Engineer: What surface does this 71-residue minibinder cover on its target, a DUF4440 domain-containing protein from Rhodobacterales?

Target sequence: MRDEAALWDLEERFWTGGLDGARAATAQDAVMIFPYPEGILQGGEIWERLKRKTPWRSVEMTGRSLRRRGDLAVLAYRVSAEKAAAPILTALCASAYLRDNGTWIRMSHQQTPVS

Starting binder: GTVRRTSEEARELALELARAELRRRGIDPEEIKEVTVRYYNEGGVEFHIVRARDARGRVLVEIELPAIVPV

Here is the predicted structure of the unmutated complex.
Amino acid sequence: MRDEAALWDLEERFWTGGLDGARAATAQDAVMIFPYPEGILQGGEIWERLKRKTPWRSVEMTGRSLRRRGDLAVLAYRVSAEKAAAPILTALCASAYLRDNGTWIRMSHQQTPVS
Amino acid sequence: GTVRRTSEEARELALELARAELRRRGIDPEEIKEVTVRYYNEGGVEFHIVRARDARGRVLVEIELPAIVPV
Repeated sequence: MRDEAALWDLEERFWTGGLDGARAATAQDAVMIFPYPEGILQGGEIWERLKRKTPWRSVEMTGRSLRRRGDLAVLAYRVSAEKAAAPILTALCASAYLRDNGTWIRMSHQQTPVS
Repeated sequence: GTVRRTSEEARELALELARAELRRRGIDPEEIKEVTVRYYNEGGVEFHIVRARDARGRVLVEIELPAIVPV
């Protein structure tokens, strides 16, 4: 119950918290899949990408689904993300979190654009 | 200290406020059929905008709630 709300809060901050927000709850060895041509990025490649991008200023996550098995949690959702002077990003997303020493850490994230 | 209000907490509070506002306006609160929440971080100022919508998707009430609240 409280873990579910916390997980969605972490995912929200991934989008709008800039580099610091994304790194704060993400494993050093995480893997992420971004829309072509960026593709599959790992570890430091993720942070280099995020340094180059303007942070999203607002996000709406709909169609949210959460599945939990012990210390593993998988979040799935549709995102609408917005920032100045850019088209809105609409995508289907998934993130997997592992609970480590009482904190949830993002191990993977994927964005699949819906056009 | 402060705590961060989650999107779910914002939805719950804003729905209560939206229902009260509709009653004050003489509108049946059951006209609300959908509630959407958008989280904003504008230059470090964090808030949610919650929109209560009717069956046609029209916004009946829009409520802005700060995400960082004192405890």

Analyst: It covers a helix face bearing target D9, E12, R13 and T16, and neighbouring strands carrying target R57 through E60 and S80. The binder's second strand pairs with that sheet's edge, backbone to backbone. All structures and binding outcomes here come from computation, not measurement.

Engineer: How would you describe the impact of the binder replacement R38T?

Analyst: Negative, most likely. Binder R38, on the second strand, forms a salt bridge with target E60, hydrogen-bonds to target S58 and S80, and lies against target V59. With threonine, no reliable bound arrangement emerges, plausibly because it is too short to span those residues. The starting binder remains the parent sequence, the best so far, on which the next candidate builds.

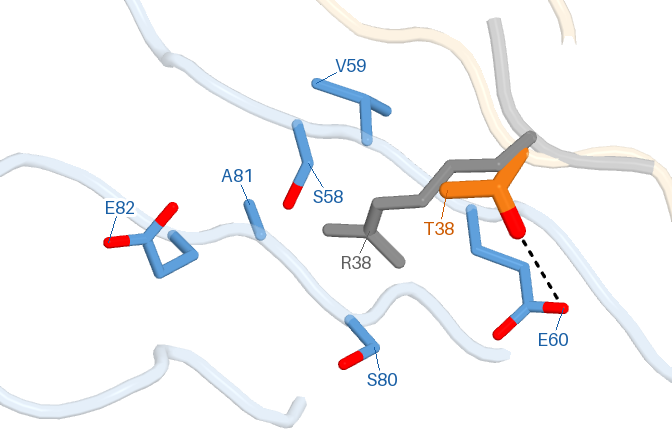
R38T beside target S58, E60 and S80, with the old side chain gray, the new one orange and target residues blue. These views use one predicted model apiece and draw its polar contacts as dashes; the text goes by what most predictions agree on, which may be fewer bonds.

Engineer: Does E8W leave binding unchanged?

Analyst: No, predicted binding goes up. Binder E8, in the first helix, forms a salt bridge with target R64, whereas tryptophan finds no lasting partner, so the contacts don't explain the gain. E8W joins the parent sequence.

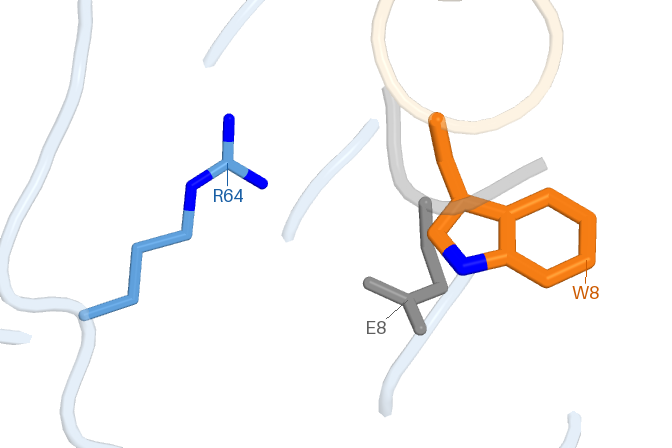
E8W beside target R64.

Engineer: Would you expect T6L+Y39N to loosen the binder's hold?

Analyst: Yes, the modelled hold loosens. In a binder loop, leucine keeps T6's contact with target D9 and adds target A5. On the second strand, asparagine preserves Y39's backbone bond to target V59, but trades packing against target T16 and V59 for a hydrogen bond to T16 and contact with target E12. Binder S7 also loses its backbone bond to that glutamate. Neither replacement can be blamed alone, and neither is kept.

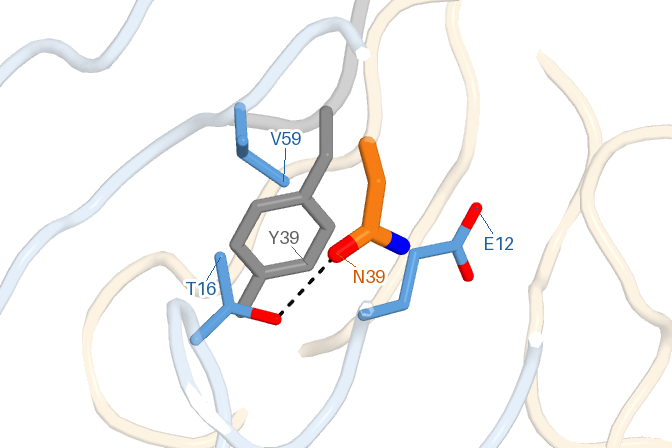
Y39N with target E12, T16 and V59.

Engineer: Is S7V+Y39N favourable or unfavourable for binding?

Analyst: Unfavourable, by prediction, so the parent sequence stands. Binder S7, in the first helix, hydrogen-bonds to target E12; valine, lacking a hydroxyl, only rests against it. Binder N39 keeps the backbone pairing but leaves target T16. Both Y39N candidates fall behind, which casts suspicion on asparagine without isolating it.

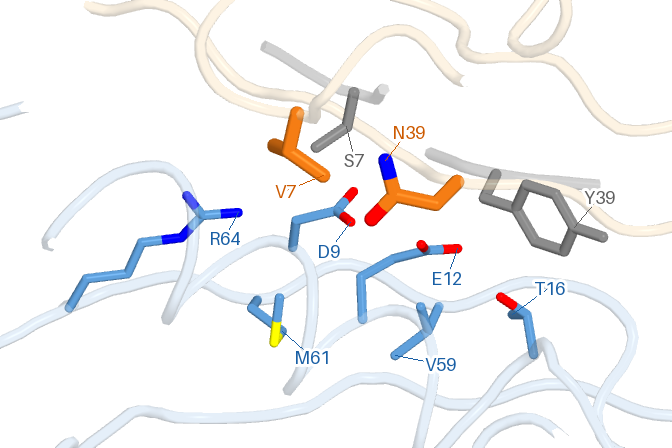
S7V+Y39N with target D9, E12, T16 and V59.

Engineer: Might the R4E candidate bind more poorly?

Analyst: Yes, poorer binding is expected. Binder R4, on the first strand, sits near the similarly positive target R13, and glutamate turns that pairing into a salt bridge. That looks helpful, so the contacts leave the loss unexplained. R4 stays.

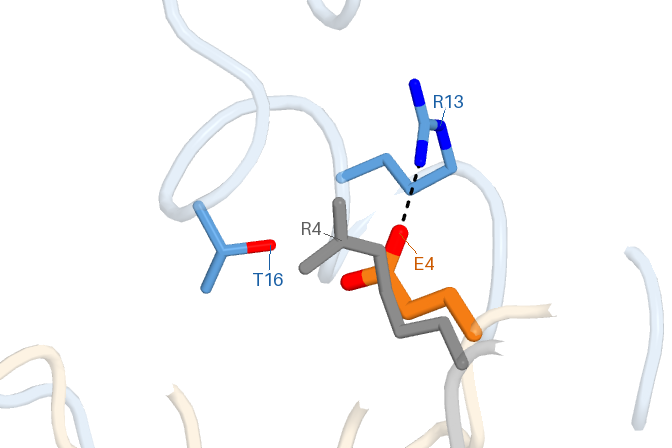
R4E near target R13 and T16.

Engineer: What impact does R38T have with E8W now in place?

Analyst: A negative one, the predictions say. Here threonine touches and hydrogen-bonds to target E60, but arginine's salt bridge and its bonds to target S58 and S80 are gone. A new hydrogen bond from binder S7 to target R64 apparently cannot compensate, and R38 stays.

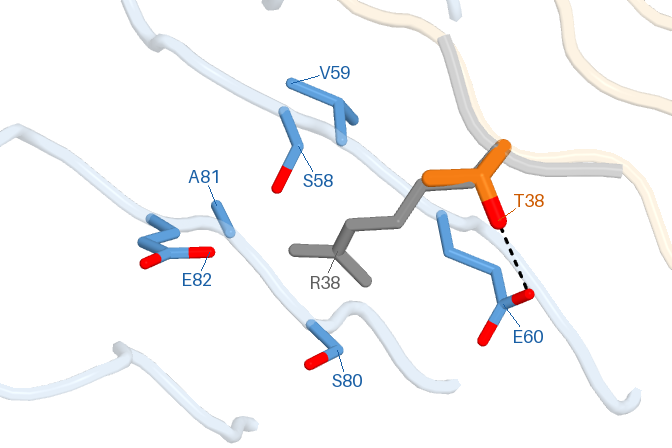
R38T facing target S58, V59, E60 and S80.

Engineer: Is binding unchanged by V37L?

Analyst: No, computed binding goes down, so valine remains. Binder V37, on the second strand, only grazes target E60, and leucine grazes target E12 as well. Binder Y39 and N41 gain contacts, but binder S7 loses its backbone bond to target E12. A larger, purely nonpolar side chain may suit this acidic spot poorly.

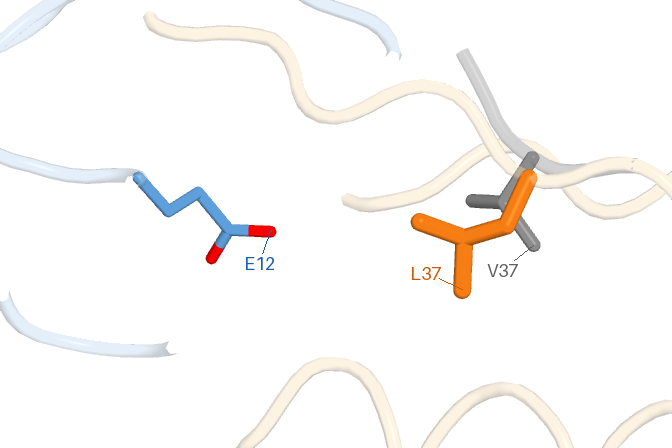
V37L next to target E12.

Engineer: Would you expect Y40W to weaken the hold?

Analyst: No, the predicted hold is about the same. Binder Y40, on the second strand, rests on target S58. Tryptophan also reaches target R57, and binder E42 gains a salt bridge to that arginine. These additions bring no clear benefit, and the parent sequence keeps tyrosine.

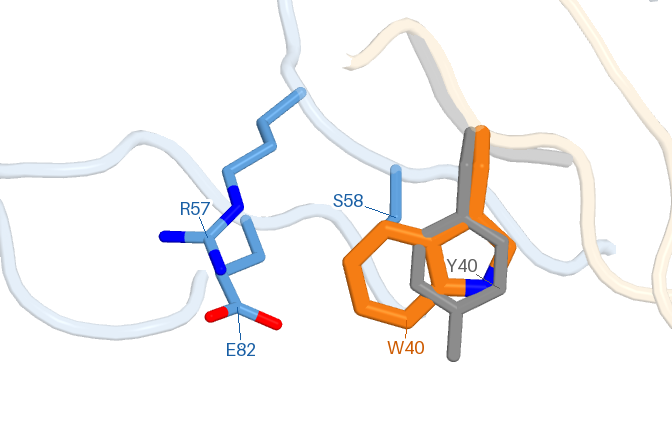
Y40W with target R57, S58 and E82.

Engineer: State whether Y40D is favourable or unfavourable.

Analyst: Unfavourable, as modelled, and it is dropped. Aspartate forms a salt bridge with target R57 but gives up the ring's packing on target S58. Binder R38 gains a salt bridge to target E82 while losing its packing against target S80. The ring may be worth more here than added charge pairs.

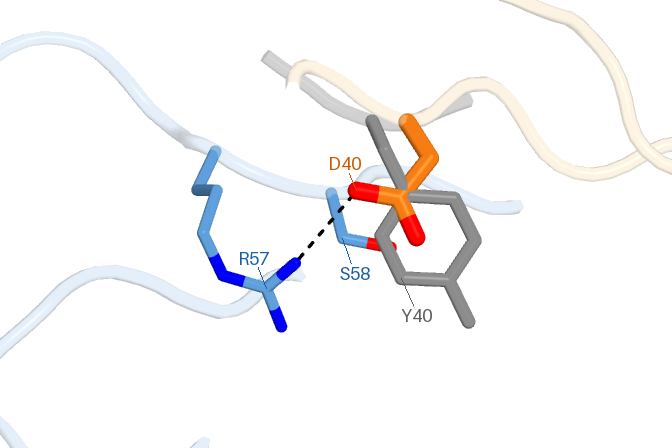
Y40D beside target R57 and S58.

Engineer: Might R38K be expected to bind more poorly?

Analyst: Yes, weaker binding is predicted. Lysine keeps the positive charge but merely leans on target E60, without the salt bridge or the bonds to target S58 and S80. This suggests the site needs arginine's branched tip, which can donate several hydrogen bonds in one plane. Arginine is retained.

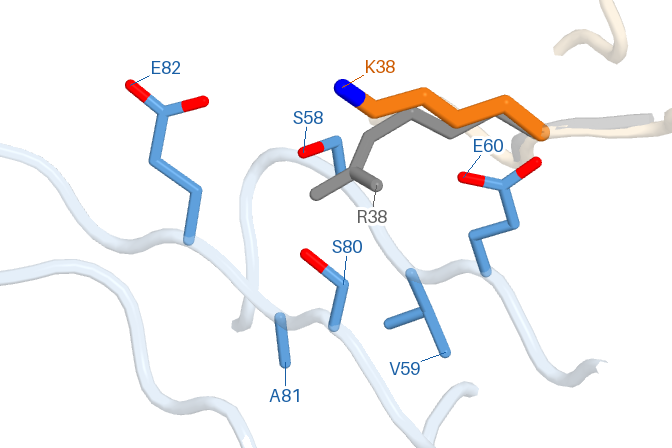
R38K with target S58, E60 and S80.

Engineer: How would you describe the impact of Y40D+E42W?

Analyst: Negligible, in the predictions. Binder D40 only brushes target R57 and S58. Farther along the strand, binder E42 has no stable partner, whereas tryptophan lies against target R57, E82, K83 and A84. Since Y40D alone hurts the same parent sequence, E42W appears to offset that loss. Neither is carried forward.

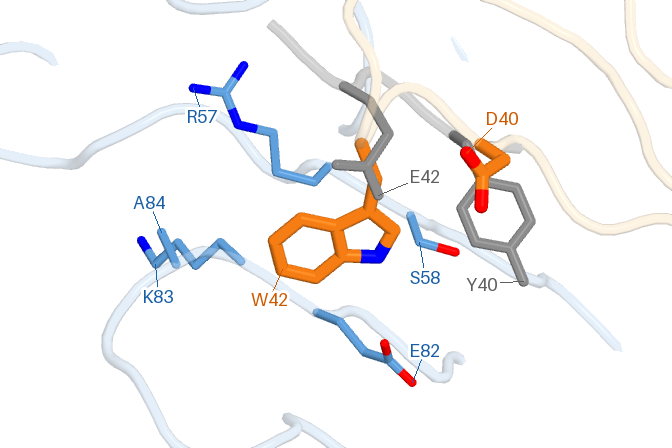
Y40D+E42W with target R57, S58, E82, K83 and A84.

Engineer: Does Y39M leave binding unchanged?

Analyst: Yes, computed binding is essentially unchanged. Methionine keeps the backbone bond and packing with target V59, and exchanges target T16 for target E12 and M61. Taken with the asparagine candidates, this hints that hydrophobic bulk matters more than the ring itself. Binder Y39 stays.

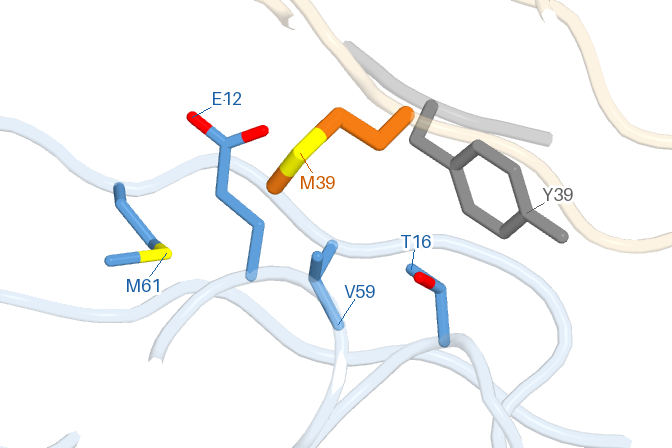
Y39M among target E12, T16, V59 and M61.

Engineer: Would Y40F loosen the binder's grip?

Analyst: No, a similar grip is expected. Phenylalanine lies on target S58 just as tyrosine does, so the hydroxyl seems dispensable. The parent sequence is unaltered.

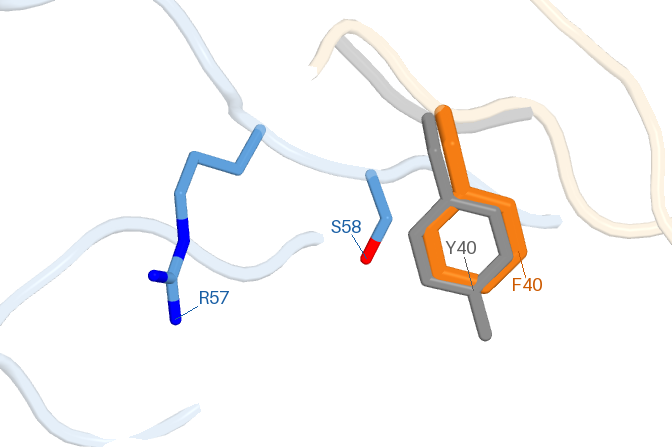
Y40F beside target R57 and S58.

Engineer: Would you call E42Q favourable or unfavourable?

Analyst: Neither; it is predicted to be neutral and is not adopted. Neither glutamate nor its uncharged counterpart holds a lasting target contact, which may be why removing the charge matters little.

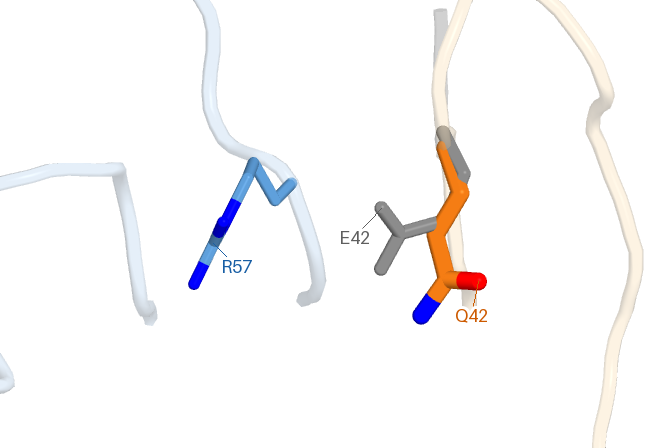
E42Q near target R57.

Engineer: Might the H48Y candidate bind less well?

Analyst: No, it is expected to bind better. Binder H48, on the third strand, has no consistent target contact, while the longer tyrosine just reaches target E12. It may fill space at the interface's edge, though so light a touch is a thin explanation. H48Y joins E8W in the parent sequence.

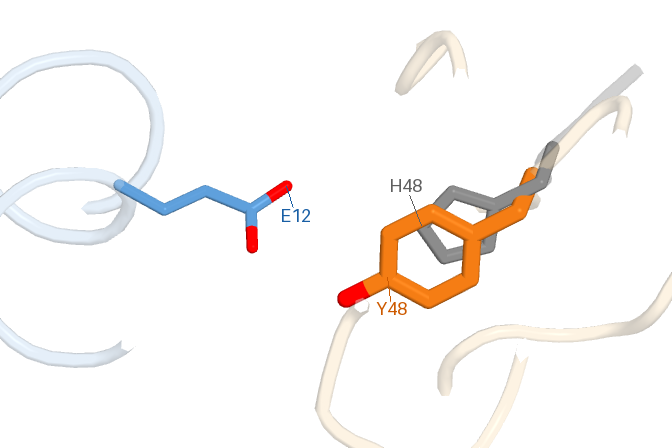
H48Y near target E12.

Engineer: What impact should E62A have?

Analyst: A negligible one on predicted binding. Binder position 62, on the fourth strand, engages the target with neither glutamate nor alanine, consistent with a neutral result. It is not carried forward.

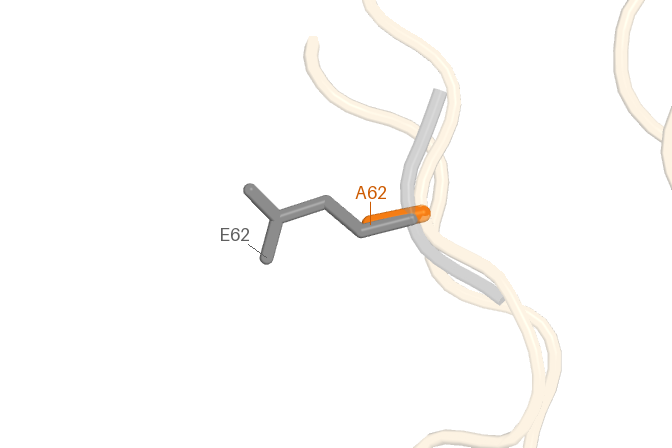
E62A, with no target residue close enough to draw.

Engineer: Does R4A+Y48F leave binding as it is?

Analyst: No, modelled binding goes down. In this parent sequence, binder R4 packs against target R13 despite their like charges, and alanine loses that contact. Phenylalanine, lacking the hydroxyl, loses binder Y48's light touch on target E12. Either loss could matter, and both replacements are set aside.

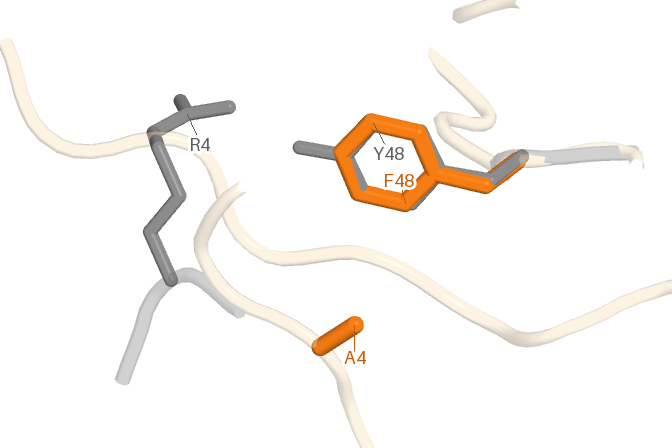
R4A+Y48F, with the old binder laid onto the new pose and no target residue close enough to draw.

Engineer: Would you expect V37H+E64K to loosen the hold?

Analyst: No, the predicted hold tightens. Where binder V37 skims target V59 and E60, histidine packs against target E12 and hydrogen-bonds to it, a bond neither valine nor leucine can offer. Binder position 64, on the fourth strand, has no stable target contact before or after. Histidine is the more visible explanation, but its effect isn't separated from lysine's. Both enter the parent sequence.

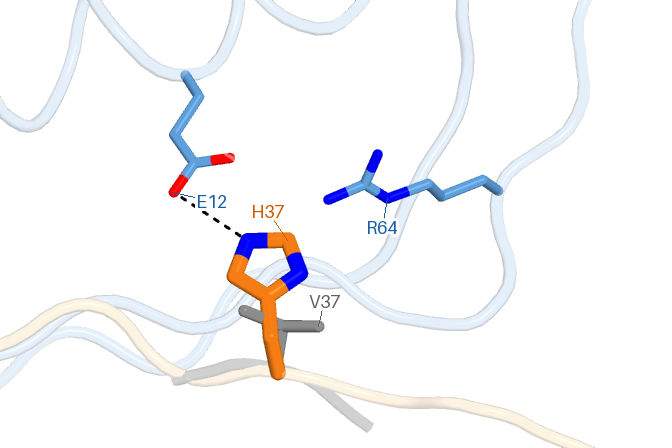
V37H with target E12 and R64.

Engineer: State whether R38N+N41V is favourable or unfavourable.

Analyst: Strongly unfavourable, by prediction, with no trustworthy bound arrangement. In the parent sequence, binder R38 links target S58, E60 and S80, and binder N41, on the same strand, pairs backbones with target R57. Asparagine probably lacks arginine's reach, but N41V's share of the loss is unknown. Neither is kept.

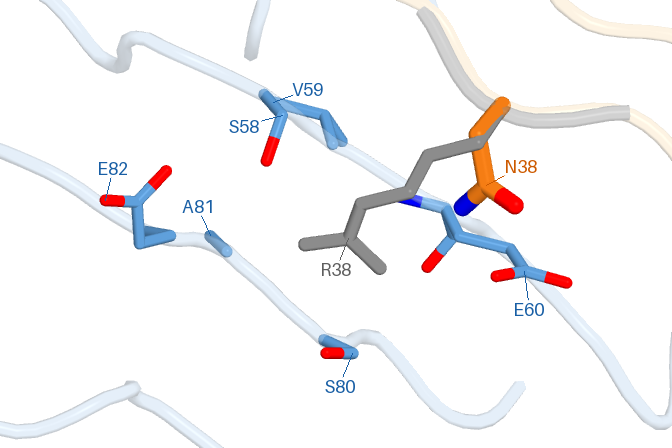
R38N laid onto the earlier design's pose, beside target S58, E60 and S80.

Engineer: Which design comes out best overall?

Analyst: The one carrying E8W+V37H+H48Y+E64K. It is predicted to bind far better than the starting binder, with a confidently modelled interface.

Final binder: GTVRRTSWEARELALELARAELRRRGIDPEEIKEVTHRYYNEGGVEFYIVRARDARGRVLVEIKLPAIVPV

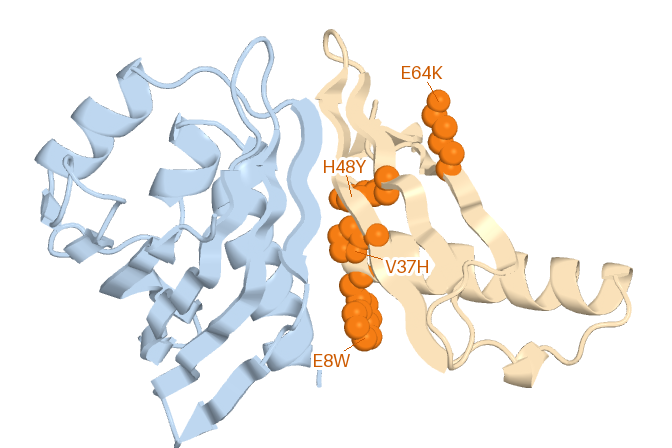
The whole final complex, with the target pale blue, the binder pale orange and side chains differing from the start as orange spheres.

Engineer: What does this target want from a binder?

Analyst: The predictions favour a strand that pairs with target V59 and R57 through the backbones of binder positions 39 and 41, anchored by binder R38 spanning target S58, E60 and S80. They favour a bulky, largely hydrophobic side chain at binder position 39, tyrosine or methionine, and an aromatic ring at 40. Around target E12 they lean toward hydrogen-bonding side chains: binder S7, Y48 and H37, the last seen only together with K64. Binder W8 helps for unclear reasons, while binder positions 42 and 62 tolerate the replacements tried.

They disfavour threonine or lysine at binder position 38, leucine at 37 and possibly asparagine at 39. They also caution against choosing a replacement for its salt bridge alone: R4E and Y40D each create one, yet each lowers predicted binding.